Designing an antibody Fv against ADP-ribosylation/crystallin J1

Target, ADP-ribosylation/crystallin J1: MSSQPATTTLWRPTGPKELDLVRQSGWHAWPPRLPEQPIFYPVLNEDYAIRIARDWNVKHDGAGFVTRFEVESEFLSRYPVQQVGGRTILELWVPAEELDEFNAHIVGEIRLTHEFSHREAPVPEGEGPVAGEPAAGAPHT

Starting Fv, with heavy and light chains each numbered sequentially: VH: EVQLVESGGGLVKPGGSLKLSCAASGFTFSDSAMSWVRQSPEKRLEWVATISTSGDSSYYPDSVKGRFTISRDNAKNTLYLQMSSLRSDDTAIYYCTRDSEPPLVFLYWGQGTILTVSS VL: DIVVTQSPKFMSTSAGDRVSITCKARQDDLSLINWYQQKPGQSPKLLIYRTSLRHTGVPDRFTGSGSGTDFTLTISSVQSEDVADYFCQQSNPVTSTFGAGTKLELK

Structure prediction before any mutation:
């Protein structure tokens, strides 16, 4: 096994505009927050991210996406886990001014794992939820 | 500075129709989902409509579904609520809200416009 | 859907007191609690979102807490400008429901 630093898996539900900026970064970085969005919210539960992307992002943005990425666990220790609802609704609160530093501690690439559209069950839309690393081709469908 | 200014409220008879408007400034309107929230004379708050950033998707609670239509004109920075088949229990102050990203947080509210449905 | 019960309906207190307003909601893993303040003659304003985050400009005396079904807005030292109606909102990805409100008055 690798002797690399321990990492923590995080998820983020997102919309098409933010996902496009992540793609433009080469799948390495989250974009700066909009002026009125002082907090970046990665989550610690894949099902939580899926429900937001499917039910909220589709509703508000026309499409929803779930991403997954790894961050050095020691760096994350500065961010207490926040329970913001039921017991499994867990997230971190990263201040917008700290997001550049947060991005520098992402290990590997941000991966697209799920895609949702207004149809919810898109036949041929993408294979991210089921296949390994399909993210590079998803937006051109 | 975010500003949301509602207009178009008034007195309407039951069964009537009315269209509300909300002029937005101080933020990039096309980047925000928008909602209407109403407050009854008893001070009860109720969410009544949400529209996506592009305007392609809209959502309603059962209480108004089929009677209310939310829309937006991103070129004019304006949000609308078309109401039809109005009932006395639609009497309320109607607020335009700018929504935060998930889940629904009504981040900024306008001053409201008053709809009275009465015979 | 989600039924949100807010208590007390009225609260009469003295300046400087610590007060708490409770919001009880049906347990729902996806639900978040937000709090709004509405001063007399004004529209509602966001105070607390995601259970315990203060919105910009909200004084430190306002704190939100809770989990599961029981959520609390606490004002650690009530000031005269805190006379208002307070509303909790249980929100999930598809719906939003407000409590009936709490009227805070000073003696």
């Amino acid at each position: 096994m690798s002797s690399q630093p321990a990492t923590t898996t995080l998820w983020r539900p997102t919309g098409p505009k933010e996902l496009d900026l992540v793609r433009q970064s080469g799948w390495h970085a989250w974009p700066p927050r909009l002026p009125e969005q002082p907090i970046f919210y990665p989550v610690l539960n894949e099902d939580y991210a899926i429900r937001i992307a499917r039910d909220w992002n589709v509703k508000h943005d026309g499409a929803g996406f779930v991403t997954r990425f790894e961050v050095e666990s020691e760096f994350l220790s500065r961010y207490p886990v926040q329970q913001v609802g039921g017991r499994t609704i867990l997230e971190l609160w990263v201040p917008a001014e700290e997001l550049d530093e947060f991005n520098a501690h992402i290990v590997g690439e941000i991966r697209l794992t799920h895609e949702f559209s207004h149809r919810e069950a898109p036949v041929p839309e993408g294979e991210g939820p089921v296949a390994g690393e399909p993210a590079a081709g998803a937006p051109h469908t | 500075e975010v500003q949301l200014v509602e207009s178009g409220g008034g007195l309407v008879k039951p069964g009537g129709s009315l269209k509300l408007s909300c002029a937005a400034s101080g933020f990039t309107f096309s980047d925000s989902a928008m909602s209407w929230v109403r407050q009854s004379p008893e001070k009860r708050l109720e969410w009544v409509a949400t529209i996506s950033t592009s305007g392609d998707s809209s959502y309603y609670p059962d209480s108004v579904k089929g009677r209310f239509t939310i829309s937006r004109d991103n070129a004019k920075n304006t949000l609308y609520l078309q109401m039809s088949s109005l009932r006395s229990d639609d009497t309320a102050i109607y607020y335009c809200t700018r929504d935060s990203e998930p889940p629904l947080v009504f981040l900024y509210w306008g001053q409201g416009t008053i709809l009275t449905v009465s015979s | 859907d989600i039924v949100v019960t807010q208590s007390p309906k009225f609260m009469s207190t003295s300046a400087g007191d610590r007060v708490s307003i409770t919001c009880k909601a049906r347990q729902d893993d996806l639900s978040l609690i937000n709090w709004y303040q509405q001063k007399p003659g004004q529209s509602p304003k966001l105070l607390i979102y995601r259970t315990s985050l203060r919105h910009t400009g909200v004084p430190d005396r306002f704190t939100g807490s809770g989990s599961g079904t029981d959520f609390t807005l606490t004002i650690s030292s009530v000031q005269s400008e805190d006379v208002a109606d307070y509303f909790c909102q249980q929100s999930n990805p598809v719906t939003s429901t407000f409590g009936a409100g709490t009227k805070l008055e000073l003696k």

Nothing here was measured in an experiment; every structure and binding effect is a computational prediction.

1. In this model, heavy D31S/S32Y appeared to improve binding, and the variant became the running best. In CDR-H1, S31 traded the aspartate's salt bridge with target K17 for a hydrogen bond. Heavy S32 had made no steady contact, whereas Y32 reached target L34 and hydrogen-bonded to E36. The tyrosine's reach plausibly helped, but the swaps came together and the pose shifted.

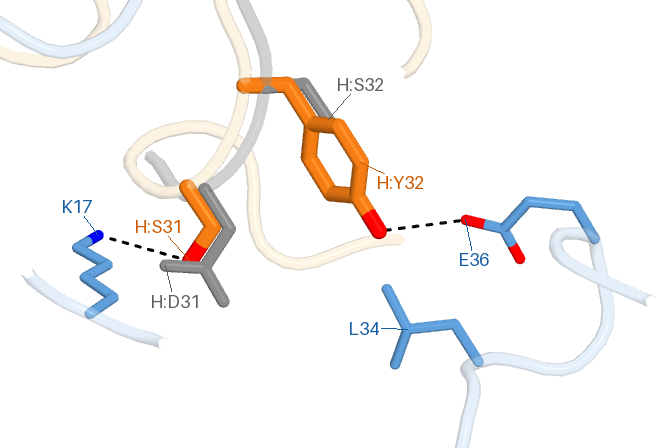
Heavy D31S/S32Y near target K17, L34 and E36, with the old binder laid onto the new pose, old side chains gray, new ones orange and target residues blue. Here and below, any dashes link polar atoms that lie close in one sampled model; some don't hold up in repeat predictions, and the text doesn't count them.

2. The light L53I/N92T variant was predicted to bind worse and was dropped. In CDR-L2, I53 kept the leucine's contacts with target Y41 and W93 and added I39. Position 92, in CDR-L3, made no steady contact before or after. The pose moved, but the contacts did not explain the loss.

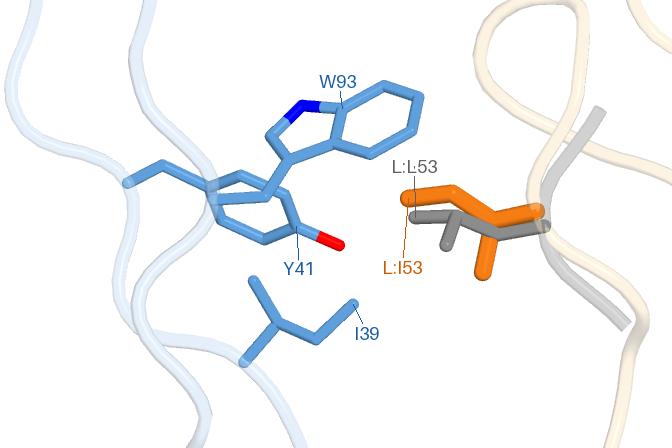
Light L53I beside target I39, Y41 and W93.

3. With heavy S31D/S100L and light L32F introduced, the predicted verdict was essentially no change, so the running best stood. Heavy D31 regained its salt bridge with target K17, and L100 in CDR-H3 made a backbone hydrogen bond to Q37 where serine had had no steady partner. In CDR-L1, the larger F32 extended the leucine's contact with target V84 to Y48 and I89. Light L30 also met target I52 in the shifted pose. Extra contacts alone evidently did not guarantee a gain.

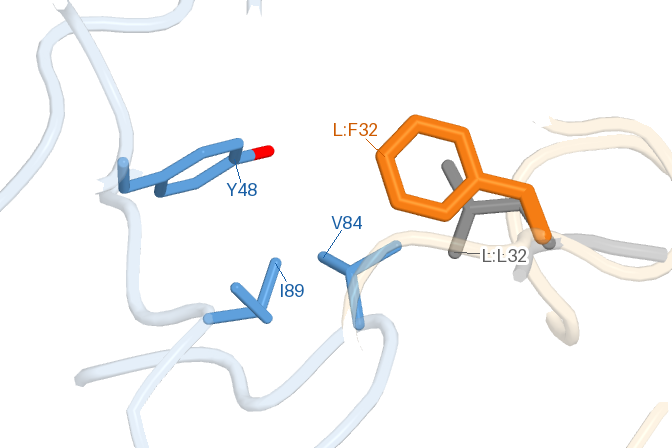
Light L32F with target Y48, V84 and I89.

4. Light L32W/R50M led to a large loss in predicted affinity and was discarded. Light L32 had rested against target V84, while R50 in CDR-L2 had lain against Y41 and formed a salt bridge with E91. The variant could not be placed reliably on the target. Methionine cannot supply that charge pair, and tryptophan may have been too bulky, so either could have been responsible.

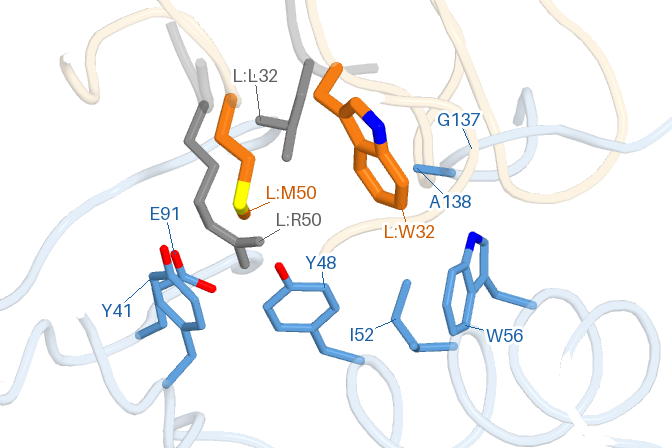
Light L32W/R50M laid onto the earlier design's pose, near target Y41, Y48, I52, W56 and E91.

5. The binder bearing heavy S58T and light N92G/V94P underperformed the running best in the prediction. Neither heavy 58, in CDR-H2, nor light 92 held a steady contact in either form. Light V94 had only grazed target K59, whereas P94 made a backbone hydrogen bond to it, and light L53 picked up I39. These additions did not account for the decline. Glycine and proline alter backbone flexibility, so they may have disturbed CDR-L3.

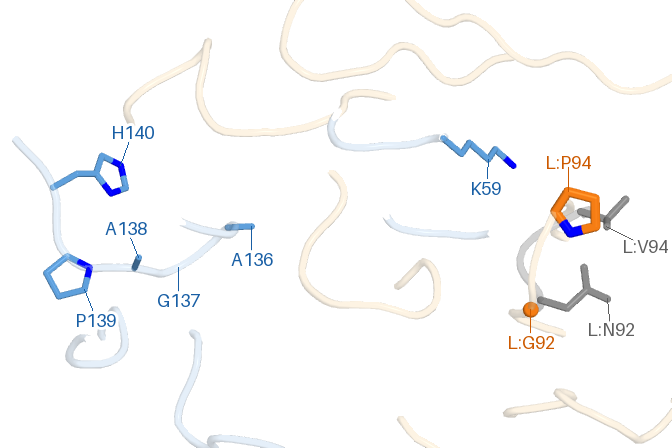
Light N92G/V94P near target K59 and the A136 to H140 stretch.

6. In this model, heavy S100L with light L32F/N92T appeared to strengthen binding, and all were carried forward. Unlike serine, heavy L100 leaned on target E36 and made a backbone hydrogen bond to Q37. Light F32 added target Y48 to the existing V84 contact, a good setting for an aromatic ring, while T92 had no steady partner. As the pose shifted, heavy S57 bonded to the target K59 backbone and light L30 reached I52. Heavy E101 exchanged its salt bridge with target R33 for a hydrogen bond to Y41. Variant 3 had shared L100 and F32 without a gain, so their value seemed to depend on the accompanying residues.

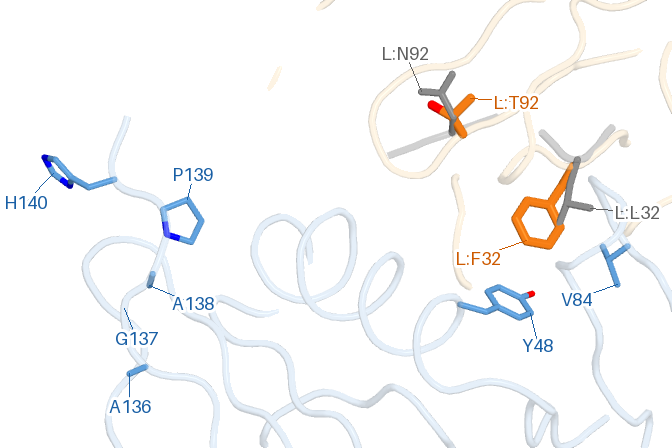
Light L32F/N92T with target Y48, V84 and the A136 to H140 stretch.

7. The light D29L/R50V variant was rejected, with far worse predicted binding and no trustworthy pose. In CDR-L1, D29 had shared a backbone hydrogen bond with target G86. Light R50 had contacted target Y41 and V84 and paired with E91, a role that short, uncharged valine could not fill. This echoed variant 4, although the swap at 29 might also have contributed.

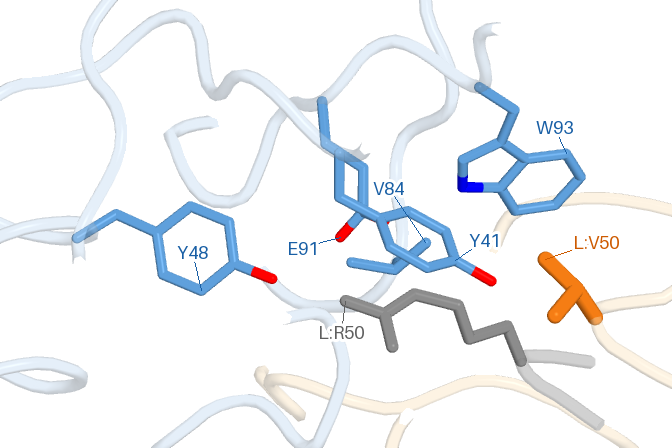
Light R50V among target Y41, Y48, V84, E91 and W93.

8. When heavy S31D/P103T and light T51A were introduced, the computed verdict was improvement, giving a new running best. Heavy S31 had by now only brushed target K17, and aspartate restored the salt bridge. In CDR-H3, T103 settled against target W56, which proline had scarcely reached. Light A51 gave up a marginal contact with target V84. Light F32 gained target I52 and W56, and heavy P102 gained H60. Meanwhile heavy S52 lost target H60, and heavy S57 and light V94 lost their K59 contacts. Closer packing around W56 may have helped, but no swap was isolated.

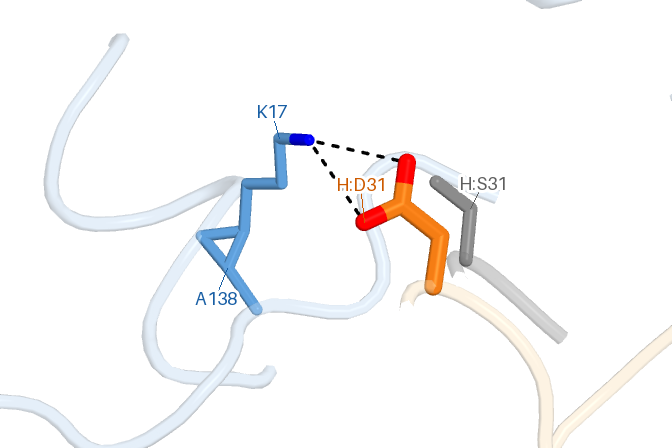
Heavy S31D with target K17 and A138.

9. Heavy P102W/T103F with light R50M brought a steep fall in predicted affinity and was set aside. No dependable pose emerged. Heavy P102 had fitted against target W56 and H60, and T103 against W56, where large rings may have lacked room. Light R50 had been engaging target Y41, V84, Y48 and E91. Its removal again accompanied a collapse, so the aromatics could not be judged separately.

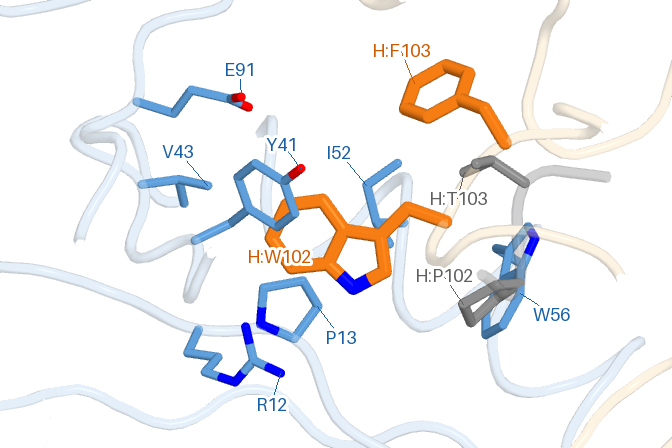
Heavy P102W/T103F near target Y41, V43, I52 and W56.

10. The binder bearing heavy A33V/Y59F/Y108F was predicted to fall far short of the running best. In CDR-H1, V33 added target W56 to the alanine's H60 contact. In CDR-H2, F59 kept target K59 and gained H60 but, lacking a hydroxyl, lost the hydrogen bond to H118. In CDR-H3, F108 sat more firmly against target E36. Despite further gains at heavy Y32, S52 and E101, heavy L100 lost target E36 and Q37, and P102 lost H60. The more hydrophobic side chains may have unseated CDR-H3.

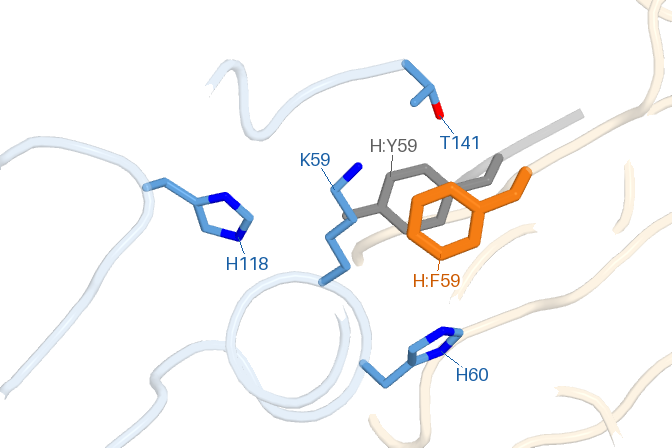
Heavy Y59F with target K59, H60 and H118.

11. In this model, heavy Y59Q with light D29G/S31T appeared to weaken binding and was not kept. Heavy Q59 still lay against target K59 but lost the H118 hydrogen bond. Light D29 had formed a salt bridge with target R51 and a backbone bond with G86; glycine lost both and merely skimmed R51. Light 31 moved its faint contact from target V84 to G85, and heavy Y32 regained L34. The missing polar bonds offered a plausible explanation.

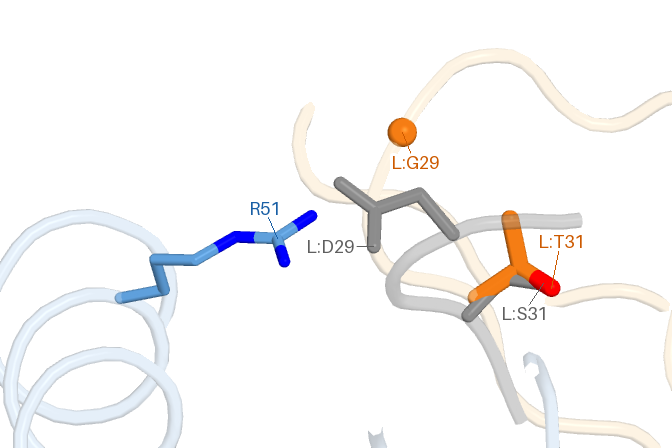
Light D29G/S31T near target R51, with the old binder laid onto the new pose.

12. The variant with heavy S54G/L107F and light L53I was dropped for weaker predicted binding. Heavy 54, in CDR-H2, had no steady contact either way, and F107 in CDR-H3 lost the leucine's contact with target E36. Light I53 met the same target residues as leucine, I39, Y41 and W93, but light R50 lost its hydrogen bond to Y48. Together with variant 2, this suggested that isoleucine's branching near the backbone suited the site less well.

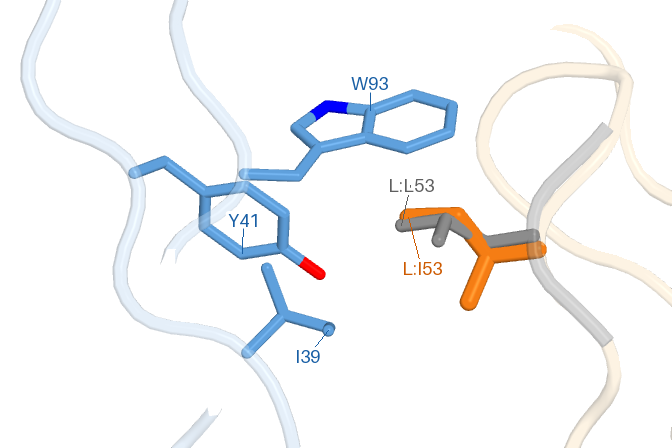
Light L53I against target I39, Y41 and W93.

13. With heavy L100T and light P93Y introduced, the predicted verdict was severe impairment, and the running best stayed. The model could not settle on a credible complex. Heavy L100 had contacted target E36 and Q37, bonding to the latter through its backbone. In CDR-L3, P93 had nestled against target D55 and W56, with a backbone bond to K59. Threonine offers less nonpolar surface than leucine, and tyrosine replaces proline's compact rigidity with bulk; either might have spoiled the fit.

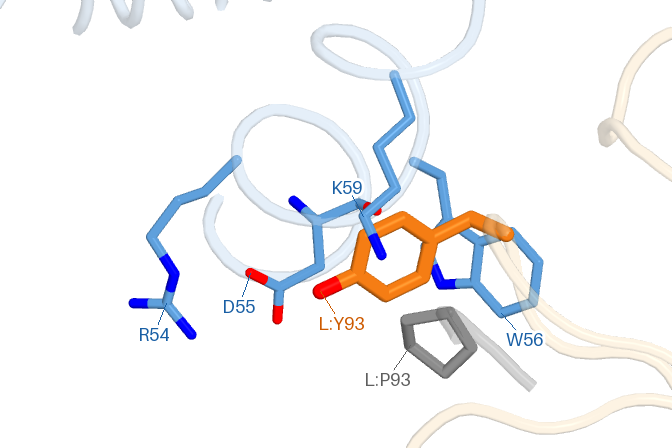
Light P93Y laid onto the earlier design's pose, near target R54, D55, W56 and K59.

14. Heavy V105M/L107F gave a gain in predicted affinity and was kept. Position 105 made no steady contact as either residue, and F107 retained the leucine's contact with target E36. The additions arose elsewhere in CDR-H3: heavy D99 hydrogen-bonded to target H60, T103 reached I52, and Y108 hydrogen-bonded to E36. The pair may have reshaped the loop. Since F107 had lost E36 in variant 12, its effect seemed to depend on context.

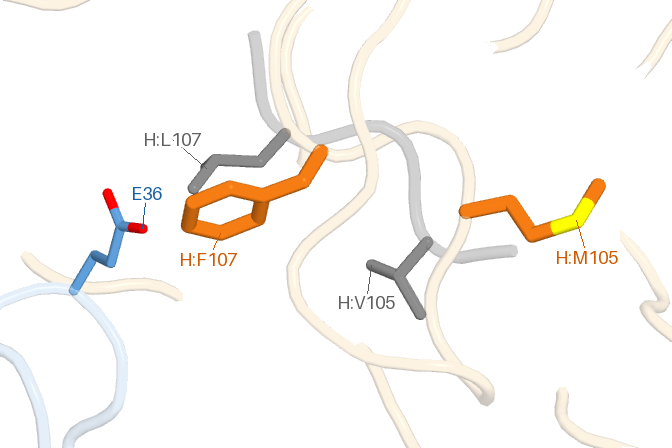
Heavy V105M/L107F near target E36.

Variant 14 was the overall best, with a confidently modelled interface and far better predicted binding than the start. It carried heavy S32Y/S100L/P103T/V105M/L107F and light L32F/T51A/N92T, with heavy 31 back at aspartate.

Final sequence: VH: EVQLVESGGGLVKPGGSLKLSCAASGFTFSDYAMSWVRQSPEKRLEWVATISTSGDSSYYPDSVKGRFTISRDNAKNTLYLQMSSLRSDDTAIYYCTRDLEPTLMFFYWGQGTILTVSS VL: DIVVTQSPKFMSTSAGDRVSITCKARQDDLSFINWYQQKPGQSPKLLIYRASLRHTGVPDRFTGSGSGTDFTLTISSVQSEDVADYFCQQSTPVTSTFGAGTKLELK

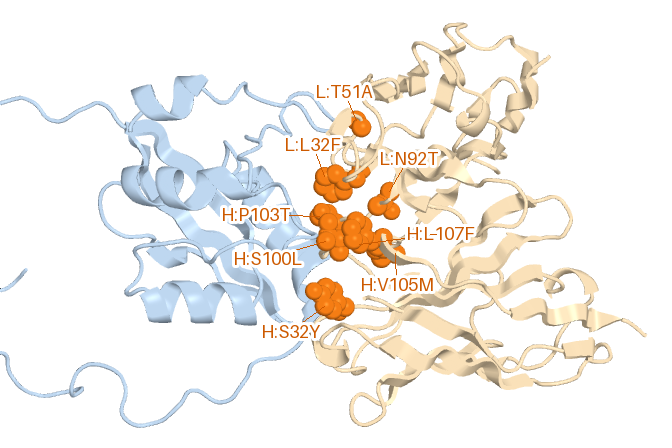
The final complex, with the target pale blue, the binder pale orange and side chains that differ from the start as orange spheres.

Against this target, the predictions favored close packing on the helical surface from Y48 to H60. Compact heavy A33, P102 and T103 and light P93 lay around W56 and H60, while nonpolar light L30 and aromatic F32 covered I52 and its neighbors. Target E36 was served by a positive charge at heavy R98, tyrosine hydroxyls at heavy 32 and 108, and nonpolar L100 and F107. Acidic heavy D31 and E101 matched target K17 and R33. Light R50 supplied both a long side chain against target Y41 and a charge for E91.

The predictions argued most strongly against replacing light R50. They also favored keeping light D29, light L53 and heavy Y59, and avoiding large aromatics at heavy 102 and 103 or light 93. Because every variant combined swaps, these preferences remained inferences about individual positions.